Biochemist: The target is an Immunity protein 63 domain-containing protein from Glycomyces.

Target sequence: MDDYFGPVVDAPPPGREVLAAWICTDIGRKFRVLLDALAMTDDVRAGGEPFEQWDSEGWDVTFRPDGVTIRAAHGNRQGATYSVEDVRTALEDFWQFMVETPERANAPRNYRPDLPEWQEGLLQWEDTWQIRHPYRGRLGIPTQGPA

Starting minibinder sequence: LEEFIDEDMSEEEIEELIFMFEQAKHALKLLGMTREELEELLSEYFGMDDEHVEDFADEVFEEAGQ

Computed backbone of the complex, before any changes:
């Protein structure tokens, strides 16, 4: 389908509330989901397609090399399309925020409760997808391990 | 923030309020939201009662140095 509805006029840039709401409510405290988003963003930054489609009941998110389109799945709120670079920056900043955020005391975990949550999320992500995460060696994520 | 903590709240509820406050500060500082965008985030997406949105946003702006 052709992109007939591309730039119609000099529209104002989209507001950031849609991006913030998606990250805060659909990702939130879930490192595995944040790792999904980081990997999908990296895939389209390189000009490819995301390794998987975003799967959420609450949000419709489409990753493409020319931008990431985000819309709340329910209601009639207008979505927004952000540049891949804007989404990458927001997700990387949120990663740092989450790594620096104290973990909840005694939250039940059963995959690798011996590890910090972000490390457990990383191993679980790689086990799920059978893919080495593209952010290994970036954002302070080690190139190897943990065992 | 303490003004939003009720003495009947559990430790878990307080932790979630604190996390929500920190998420809002993060969104403001690093995403460059306007006041109106922050208030919409709080009311429409976080589900905060309209009567508390303005005061909560005031606290977020003060803490973020905005």
């Amino acid at each position: 389908m052709d992109d007939y509805f591309g730039p119609v006029v000099d529209a104002p840039p989209p507001g950031r509330e849609v991006l913030a709401a998606w990250i805060c409510t659909d990702i939130g405290r879930k490192f595995r989901v944040l790792l999904d988003a980081l990997a999908m963003t990296d895939d389209v930054r390189a000009g490819g397609e995301p390794f998987e489609q975003w799967d959420s009941e609450g949000w419709d998110v489409t990753f493409r090399p020319d931008g990431v389109t985000i819309r709340a799945a329910h209601g009639n709120r207008q979505g927004a399309t952000y540049s891949v670079e804007d989404v990458r920056t927001a997700l990387e900043d949120f990663w740092q925020f989450m790594v620096e955020t104290p973990e909840r005391a005694n939250a039940p975990r059963n995959y690798r409760p011996d590890l910090p949550e972000w490390q457990e999320g990383l191993l679980q992500w790689e086990d799920t997808w059978q893919i080495r995460h593209p952010y290994r060696g970036r954002l302070g994520i080690p190139t190897q391990g943990p065992a | 923030l303490e003004e939003f903590i009720d003495e009947d709240m559990s430790e878990e509820e307080i932790e979630e309020l604190i996390f929500m406050f920190e998420q809002a500060k993060h969104a403001l500082k690093l995403l460059g939201m306007t006041r109106e965008e922050l208030e919409e985030l709080l009311s429409e997406y976080f589900g905060m009662d309209d009567e508390h949105v303005e005061d909560f946003a005031d606290e977020v702006f003060e803490e973020a140095g905005q």

Structural biologist: All the structures and binding effects we discuss are computed predictions, not measurements.

Biochemist: Will E to Q at position 15, together with F to A at position 46, let the binder engage the target more strongly?

Structural biologist: No, less strongly, by prediction. F46, on the binder's second helix, rests against target C24 and T25, and alanine loses both. Binder Q23 also loses its hydrogen bond to the target's C24 backbone. Position 15 only grazes the target either way, so the missing ring is the likelier cause, though the mutations aren't separated. The starting design remains our reference, the best so far.

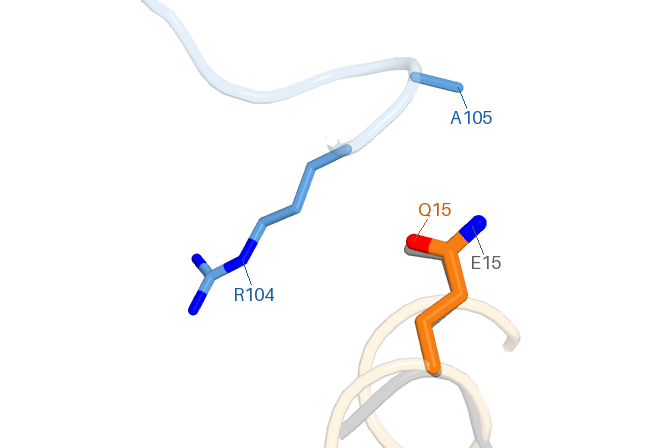
E to Q at position 15 near target R104 and A105, with the old side chain gray, the new one orange and target residues blue. Here and below, any dashes link polar atoms that lie close in one sampled model; the description keeps to bonds found in a majority of the models.

Biochemist: What happens to affinity with A to I at position 27?

Structural biologist: Predicted affinity holds steady, so the reference stays. On the first helix, alanine just brushes target A20, while isoleucine reaches A20, I23 and C24. But binder H26 loses contact with target D93 and F94, which may cancel the gain.

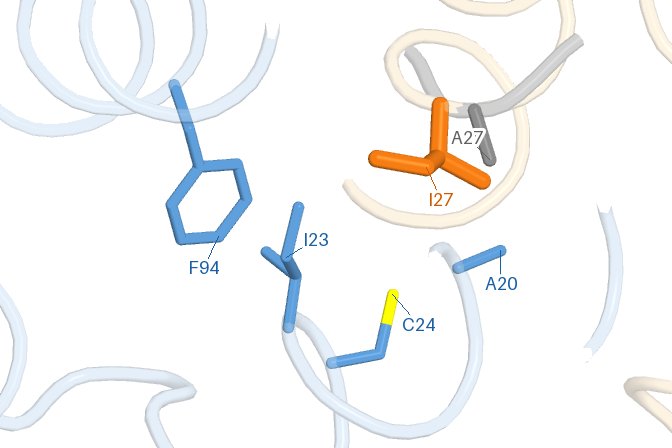
A to I at position 27, with target A20, I23, C24 and F94.

Biochemist: Is binding diminished in the variant with E to K at position 16 and E to M at position 22?

Structural biologist: Yes, it is predicted to be diminished. Binder E16 forms salt bridges with target R29 and R104, whereas lysine finds no lasting partner. Methionine at 22 keeps target F97 and adds T101. Reversing the charge beside those arginines probably does the harm, but neither mutation appears alone.

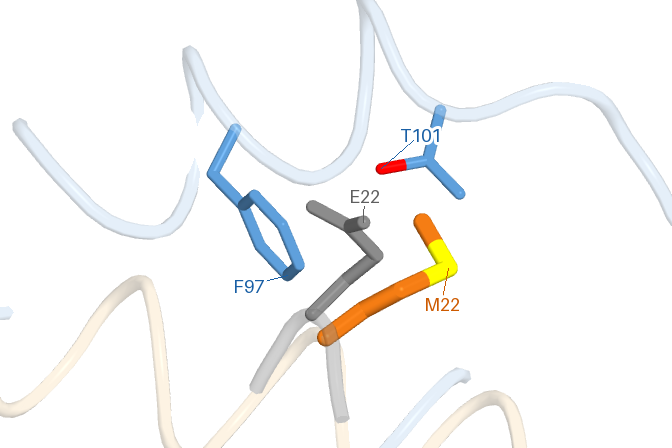
E to M at position 22, with target F97 and T101.

Biochemist: Will E to R at position 40 make the binder engage more strongly?

Structural biologist: Yes, more strongly in the prediction. Binder E40, on the second helix, sits close to the like charge of target E17. Arginine turns that likely repulsion into a salt bridge, apparently outweighing a lost backbone hydrogen bond from binder L31 to target R16. This variant becomes the reference.

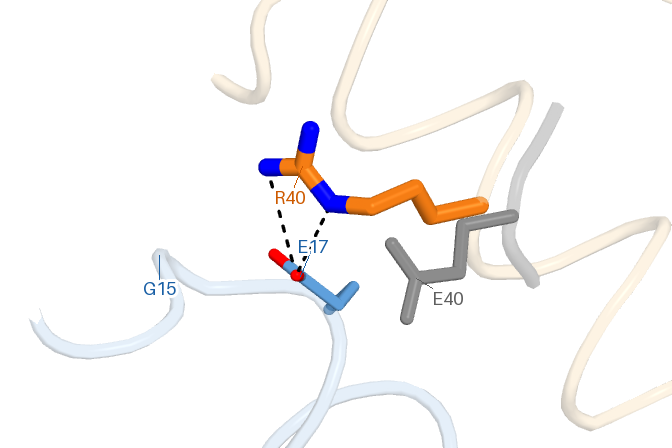
E to R at position 40, with target G15 and E17.

Biochemist: How does affinity respond to Y to V at position 45?

Structural biologist: Predicted affinity falls sharply. The tyrosine, late in the second helix, lies against target A21, W59 and R77. With valine the binder can't be placed reliably, so there are no new contacts to read. Presumably a short, branched side chain cannot span that surface.

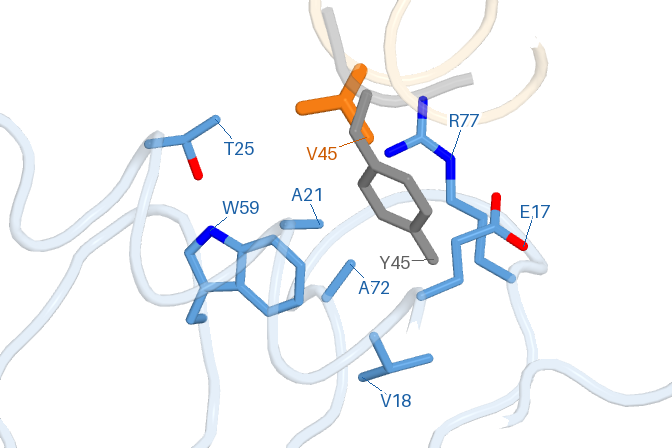
Y to V at position 45, with target residues including A21, W59 and R77.

Biochemist: Is binding diminished by L to F at position 41?

Structural biologist: Yes, computed binding is greatly diminished. Leucine sits against target A20 and A21. Phenylalanine also reaches target E17 and C24, but binder F46 loses its own contact with C24. The ring may crowd its neighbor, so touching more of the target needn't mean fitting better.

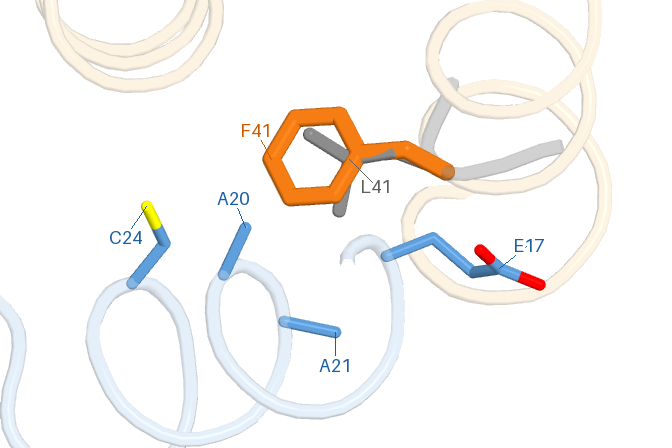
L to F at position 41, with target E17, A20, A21 and C24.

Biochemist: Will F to Q at position 46 give a stronger hold on the target?

Structural biologist: No, a weaker one is expected. Glutamine only skims target C24 and T25, which phenylalanine covers, and binder M33 and E37 lose some packing too. Together with the earlier alanine variant, this suggests the site needs a large nonpolar side chain.

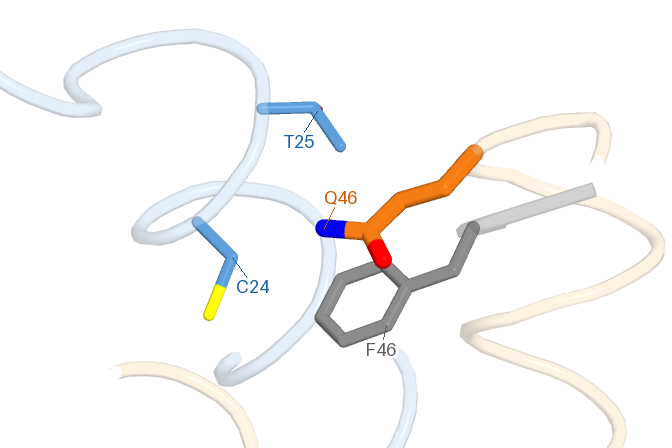
F to Q at position 46, with target C24 and T25.

Biochemist: What happens to affinity when E to Q at position 37 accompanies L to F at position 41?

Structural biologist: It falls steeply in the prediction. In the reference, binder E37 meets target G15, R16 and E17, and binder L41 meets A20 and A21. The variant has no trustworthy bound arrangement to compare. Phenylalanine alone is already very damaging, so this says little about the glutamine.

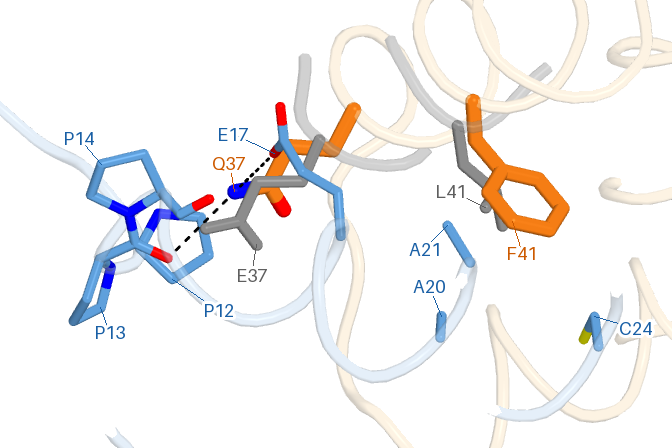
E to Q at position 37 and L to F at position 41, with target residues including E17, A20, A21 and C24.

Biochemist: Does Q to L at position 23 diminish binding?

Structural biologist: Yes, modelled binding is diminished. This first-helix glutamine touches target C24 and F97 and hydrogen bonds to the C24 backbone. Leucine keeps the packing and adds target F94, but its side chain cannot form that bond, which seems to matter more.

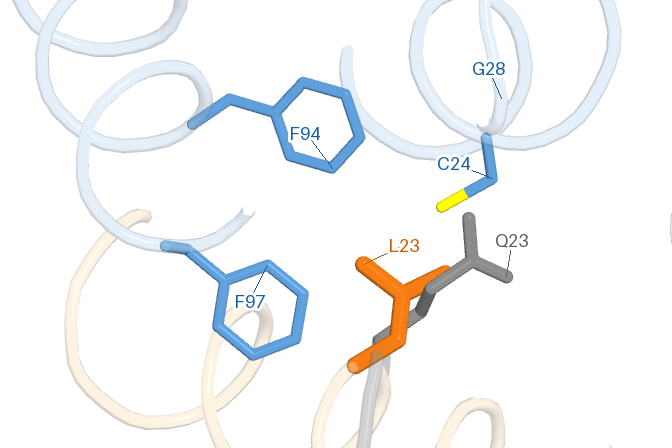
Q to L at position 23, with target C24, G28, F94 and F97.

Biochemist: Will H to W at position 26, plus M to F at position 33, strengthen engagement?

Structural biologist: Yes, stronger engagement is predicted. Histidine lies against target D93, F94 and F97. Tryptophan keeps the aromatic contacts, extends to target I23 and C24, and hydrogen bonds to D93, as suits a broad ring with an NH group. In the binder's loop, F33 touches target R16, E17 and A20, as methionine does, and the backbones of binder L31 and G32 gain hydrogen bonds to R16. The credit can't be divided, and both mutations join R40 in the reference.

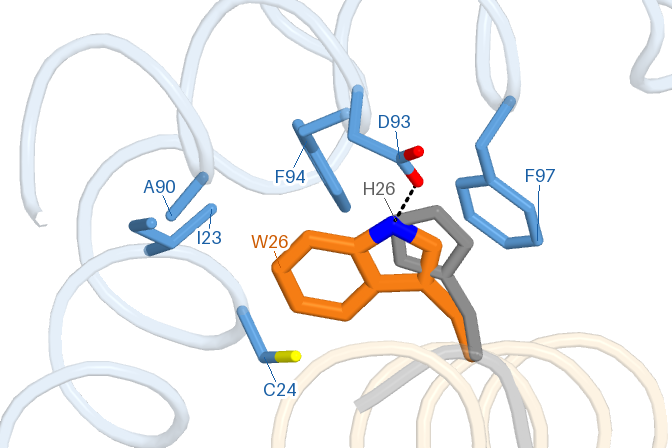
H to W at position 26, with target I23, C24, A90, D93, F94 and F97.

Biochemist: What does L to M at position 30 do to affinity?

Structural biologist: Computed affinity holds steady. Leucine touches target A90 and D93, and methionine touches T89 and D93. That looks like an even trade between similar nonpolar side chains, and the reference keeps leucine.

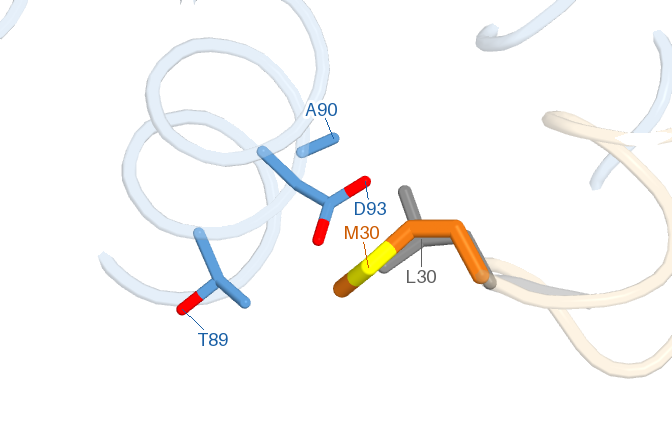
L to M at position 30, with target T89, A90 and D93.

Biochemist: Is binding diminished with E to Q at position 3 and Y to E at position 45?

Structural biologist: Yes, severely, according to the prediction. Position 3 has no stable contact in either form. Glutamate at 45 keeps target A21 and makes a salt bridge with R77, but loses the tyrosine's contact with W59. Although the mutations come together, I infer that a charge pair cannot replace the ring.

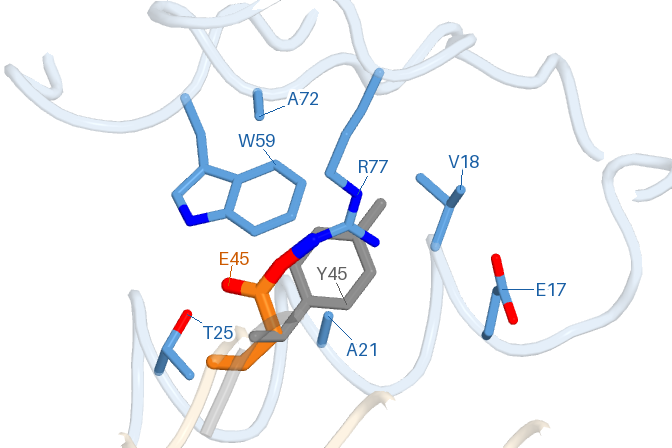
Y to E at position 45, with target residues including A21, W59 and R77.

Biochemist: Will Y to R at position 45 let the binder engage more strongly?

Structural biologist: No, far less strongly, as modelled. Arginine gives up target A21, W59 and R77 and merely brushes F5, while the binder shifts on the target. Repulsion from R77 may contribute, but what valine, glutamate and arginine share is the absence of an aromatic ring.

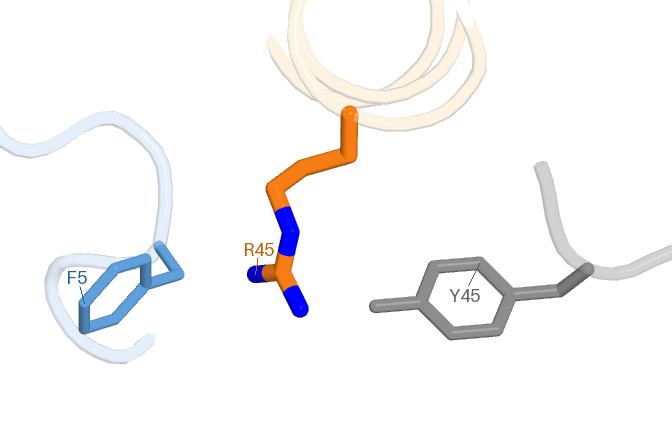
Y to R at position 45, with target F5 and the old binder laid onto the new pose.

Biochemist: What happens to affinity with L to A at position 31?

Structural biologist: Predicted affinity falls. Leucine, at the end of the first helix, touches target A20, and its backbone hydrogen bonds to target R16. Alanine only rests against R16, and binder G32 and F33 lose their contacts with that arginine. Leucine's bulk may hold this corner in place.

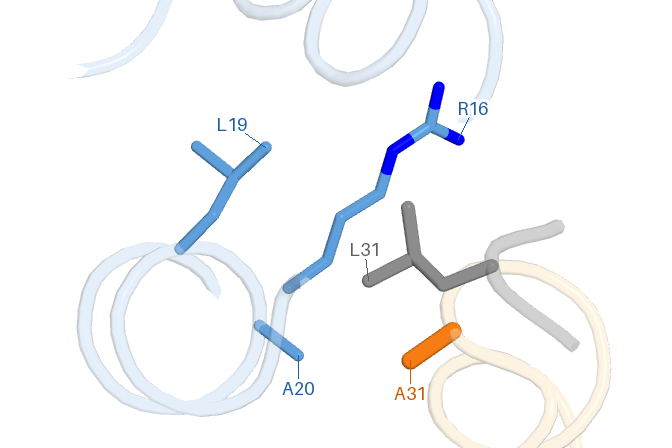
L to A at position 31, with target R16, L19 and A20.

Biochemist: Is binding diminished by F to V at position 61?

Structural biologist: No, it is predicted to be enhanced. Phenylalanine, on the third helix, has no persistent target contact, whereas valine meets F5 in the target's N-terminal loop. Binder L28 also gains contact with F5, and binder F33 forms a backbone-to-backbone hydrogen bond with it. The smaller side chain may make room for that loop, though binder G32 and E37 lose polar links to target R16. The reference now includes V61.

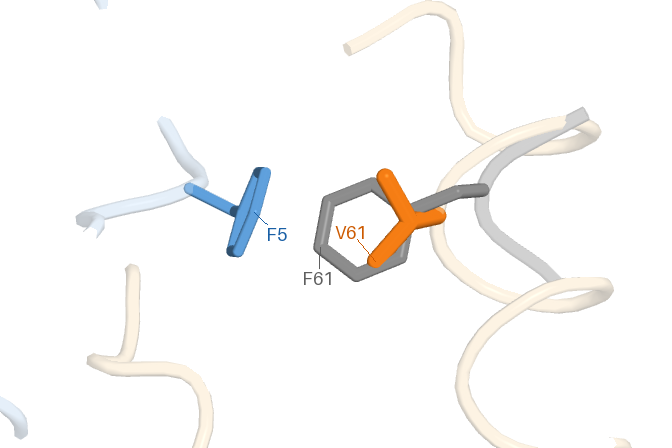
F to V at position 61, with target F5.

Biochemist: Will L to I at position 31 tighten engagement?

Structural biologist: No, much weaker engagement is expected. Isoleucine keeps the backbone hydrogen bond to target R16 but loses leucine's packing against R16, L19 and A20. Binder L28 and F33 also lose their links to target F5. Isoleucine is the same size but branches nearer the backbone, so shape seems to matter here as well as bulk.

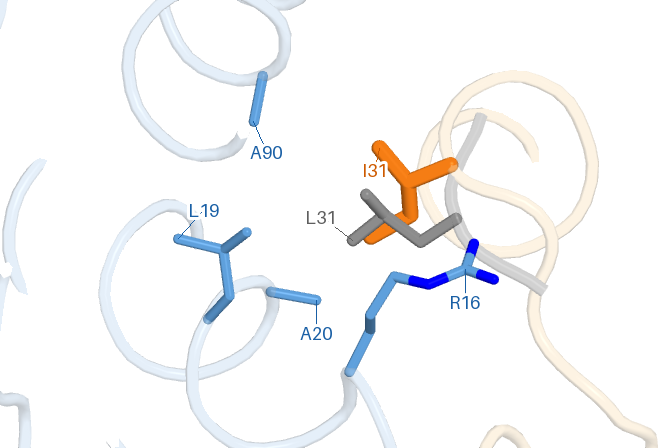
L to I at position 31, with target R16, L19, A20 and A90.

Biochemist: What happens to affinity with K to R at position 29 and E to Q at position 37?

Structural biologist: Computed affinity falls a long way. The binder's lysine only grazes target P7, and arginine there makes no stable contact. Glutamine at 37 removes a like charge beside target E17 but loosens the packing there. Contacts with target F5 and L19 are lost elsewhere. The local changes don't explain so large a drop, and neither mutation can be singled out.

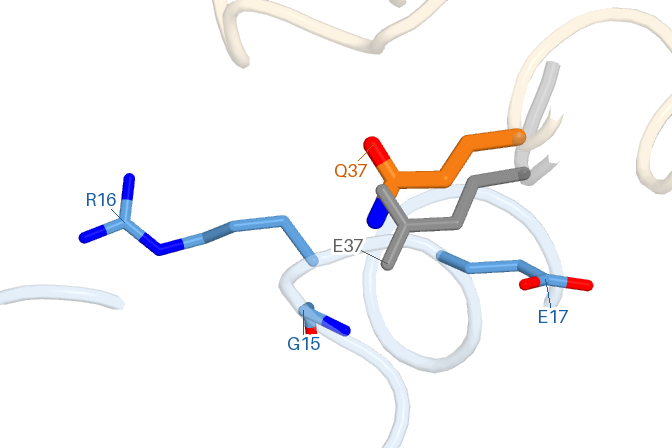
E to Q at position 37, with target G15, R16 and E17.

Biochemist: Is binding diminished by A to I at position 27 in the current reference?

Structural biologist: Yes, predicted binding is greatly diminished. Isoleucine presses against target C24, where alanine just brushes A20. Binder W26 loses its hydrogen bond to target D93, and binder L28 and L30 lose target F5 and A90, respectively. The same mutation is neutral in the starting design, so perhaps the neighboring tryptophan now takes the spare room.

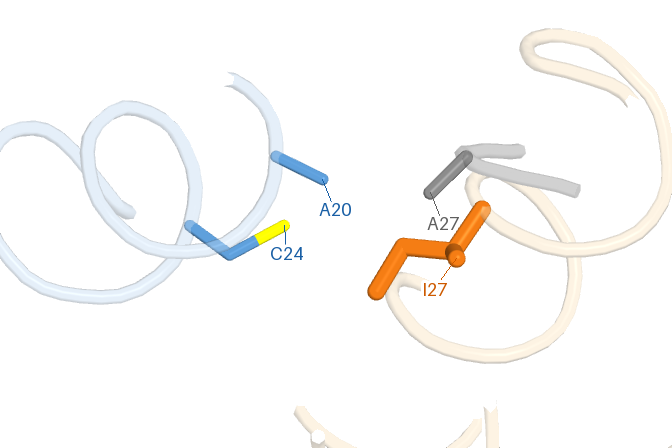
A to I at position 27, with target A20 and C24.

Biochemist: Which design is best overall?

Structural biologist: The one carrying E to R at position 40, H to W at position 26, M to F at position 33 and F to V at position 61. Its predicted binding is far better than the starting design's, and its interface is modelled with confidence.

Final sequence: LEEFIDEDMSEEEIEELIFMFEQAKWALKLLGFTREELERLLSEYFGMDDEHVEDFADEVVEEAGQ

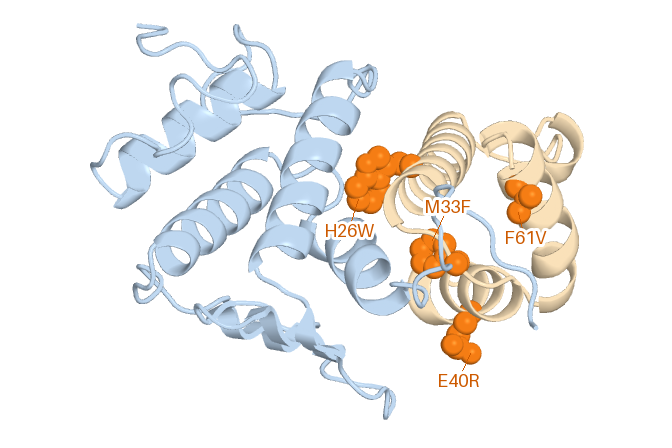
The final complex, with the target pale blue, the binder pale orange and the side chains that differ from the start as orange spheres.

Biochemist: So what does this target want from a binder?

Structural biologist: On the binder's first helix, the predictions favor aromatic F19 and W26 around target F97, with hydrogen bonds from binder Q23 to the target's C24 backbone and from W26 to target D93. They also favor an acid at 16, facing target R29, and leucine at 31. F19 is never varied, and positions 16, 26 and 33 change only alongside other mutations, so their separate roles are less certain.

On the second helix, they favor a positive charge at 40 opposite target E17, leucine at 41, tyrosine at 45 against target W59 and R77, and phenylalanine at 46 over target C24 and T25. Beyond that helix, valine at 61 appears to let the target's N-terminal loop settle against binder L28 and the backbone of F33.

They argue against removing the rings at 45 and 46, giving up the hydrogen bond at 23, putting lysine at 16, shrinking or reshaping 31, and adding bulk at 41 or, in the final design, at 27.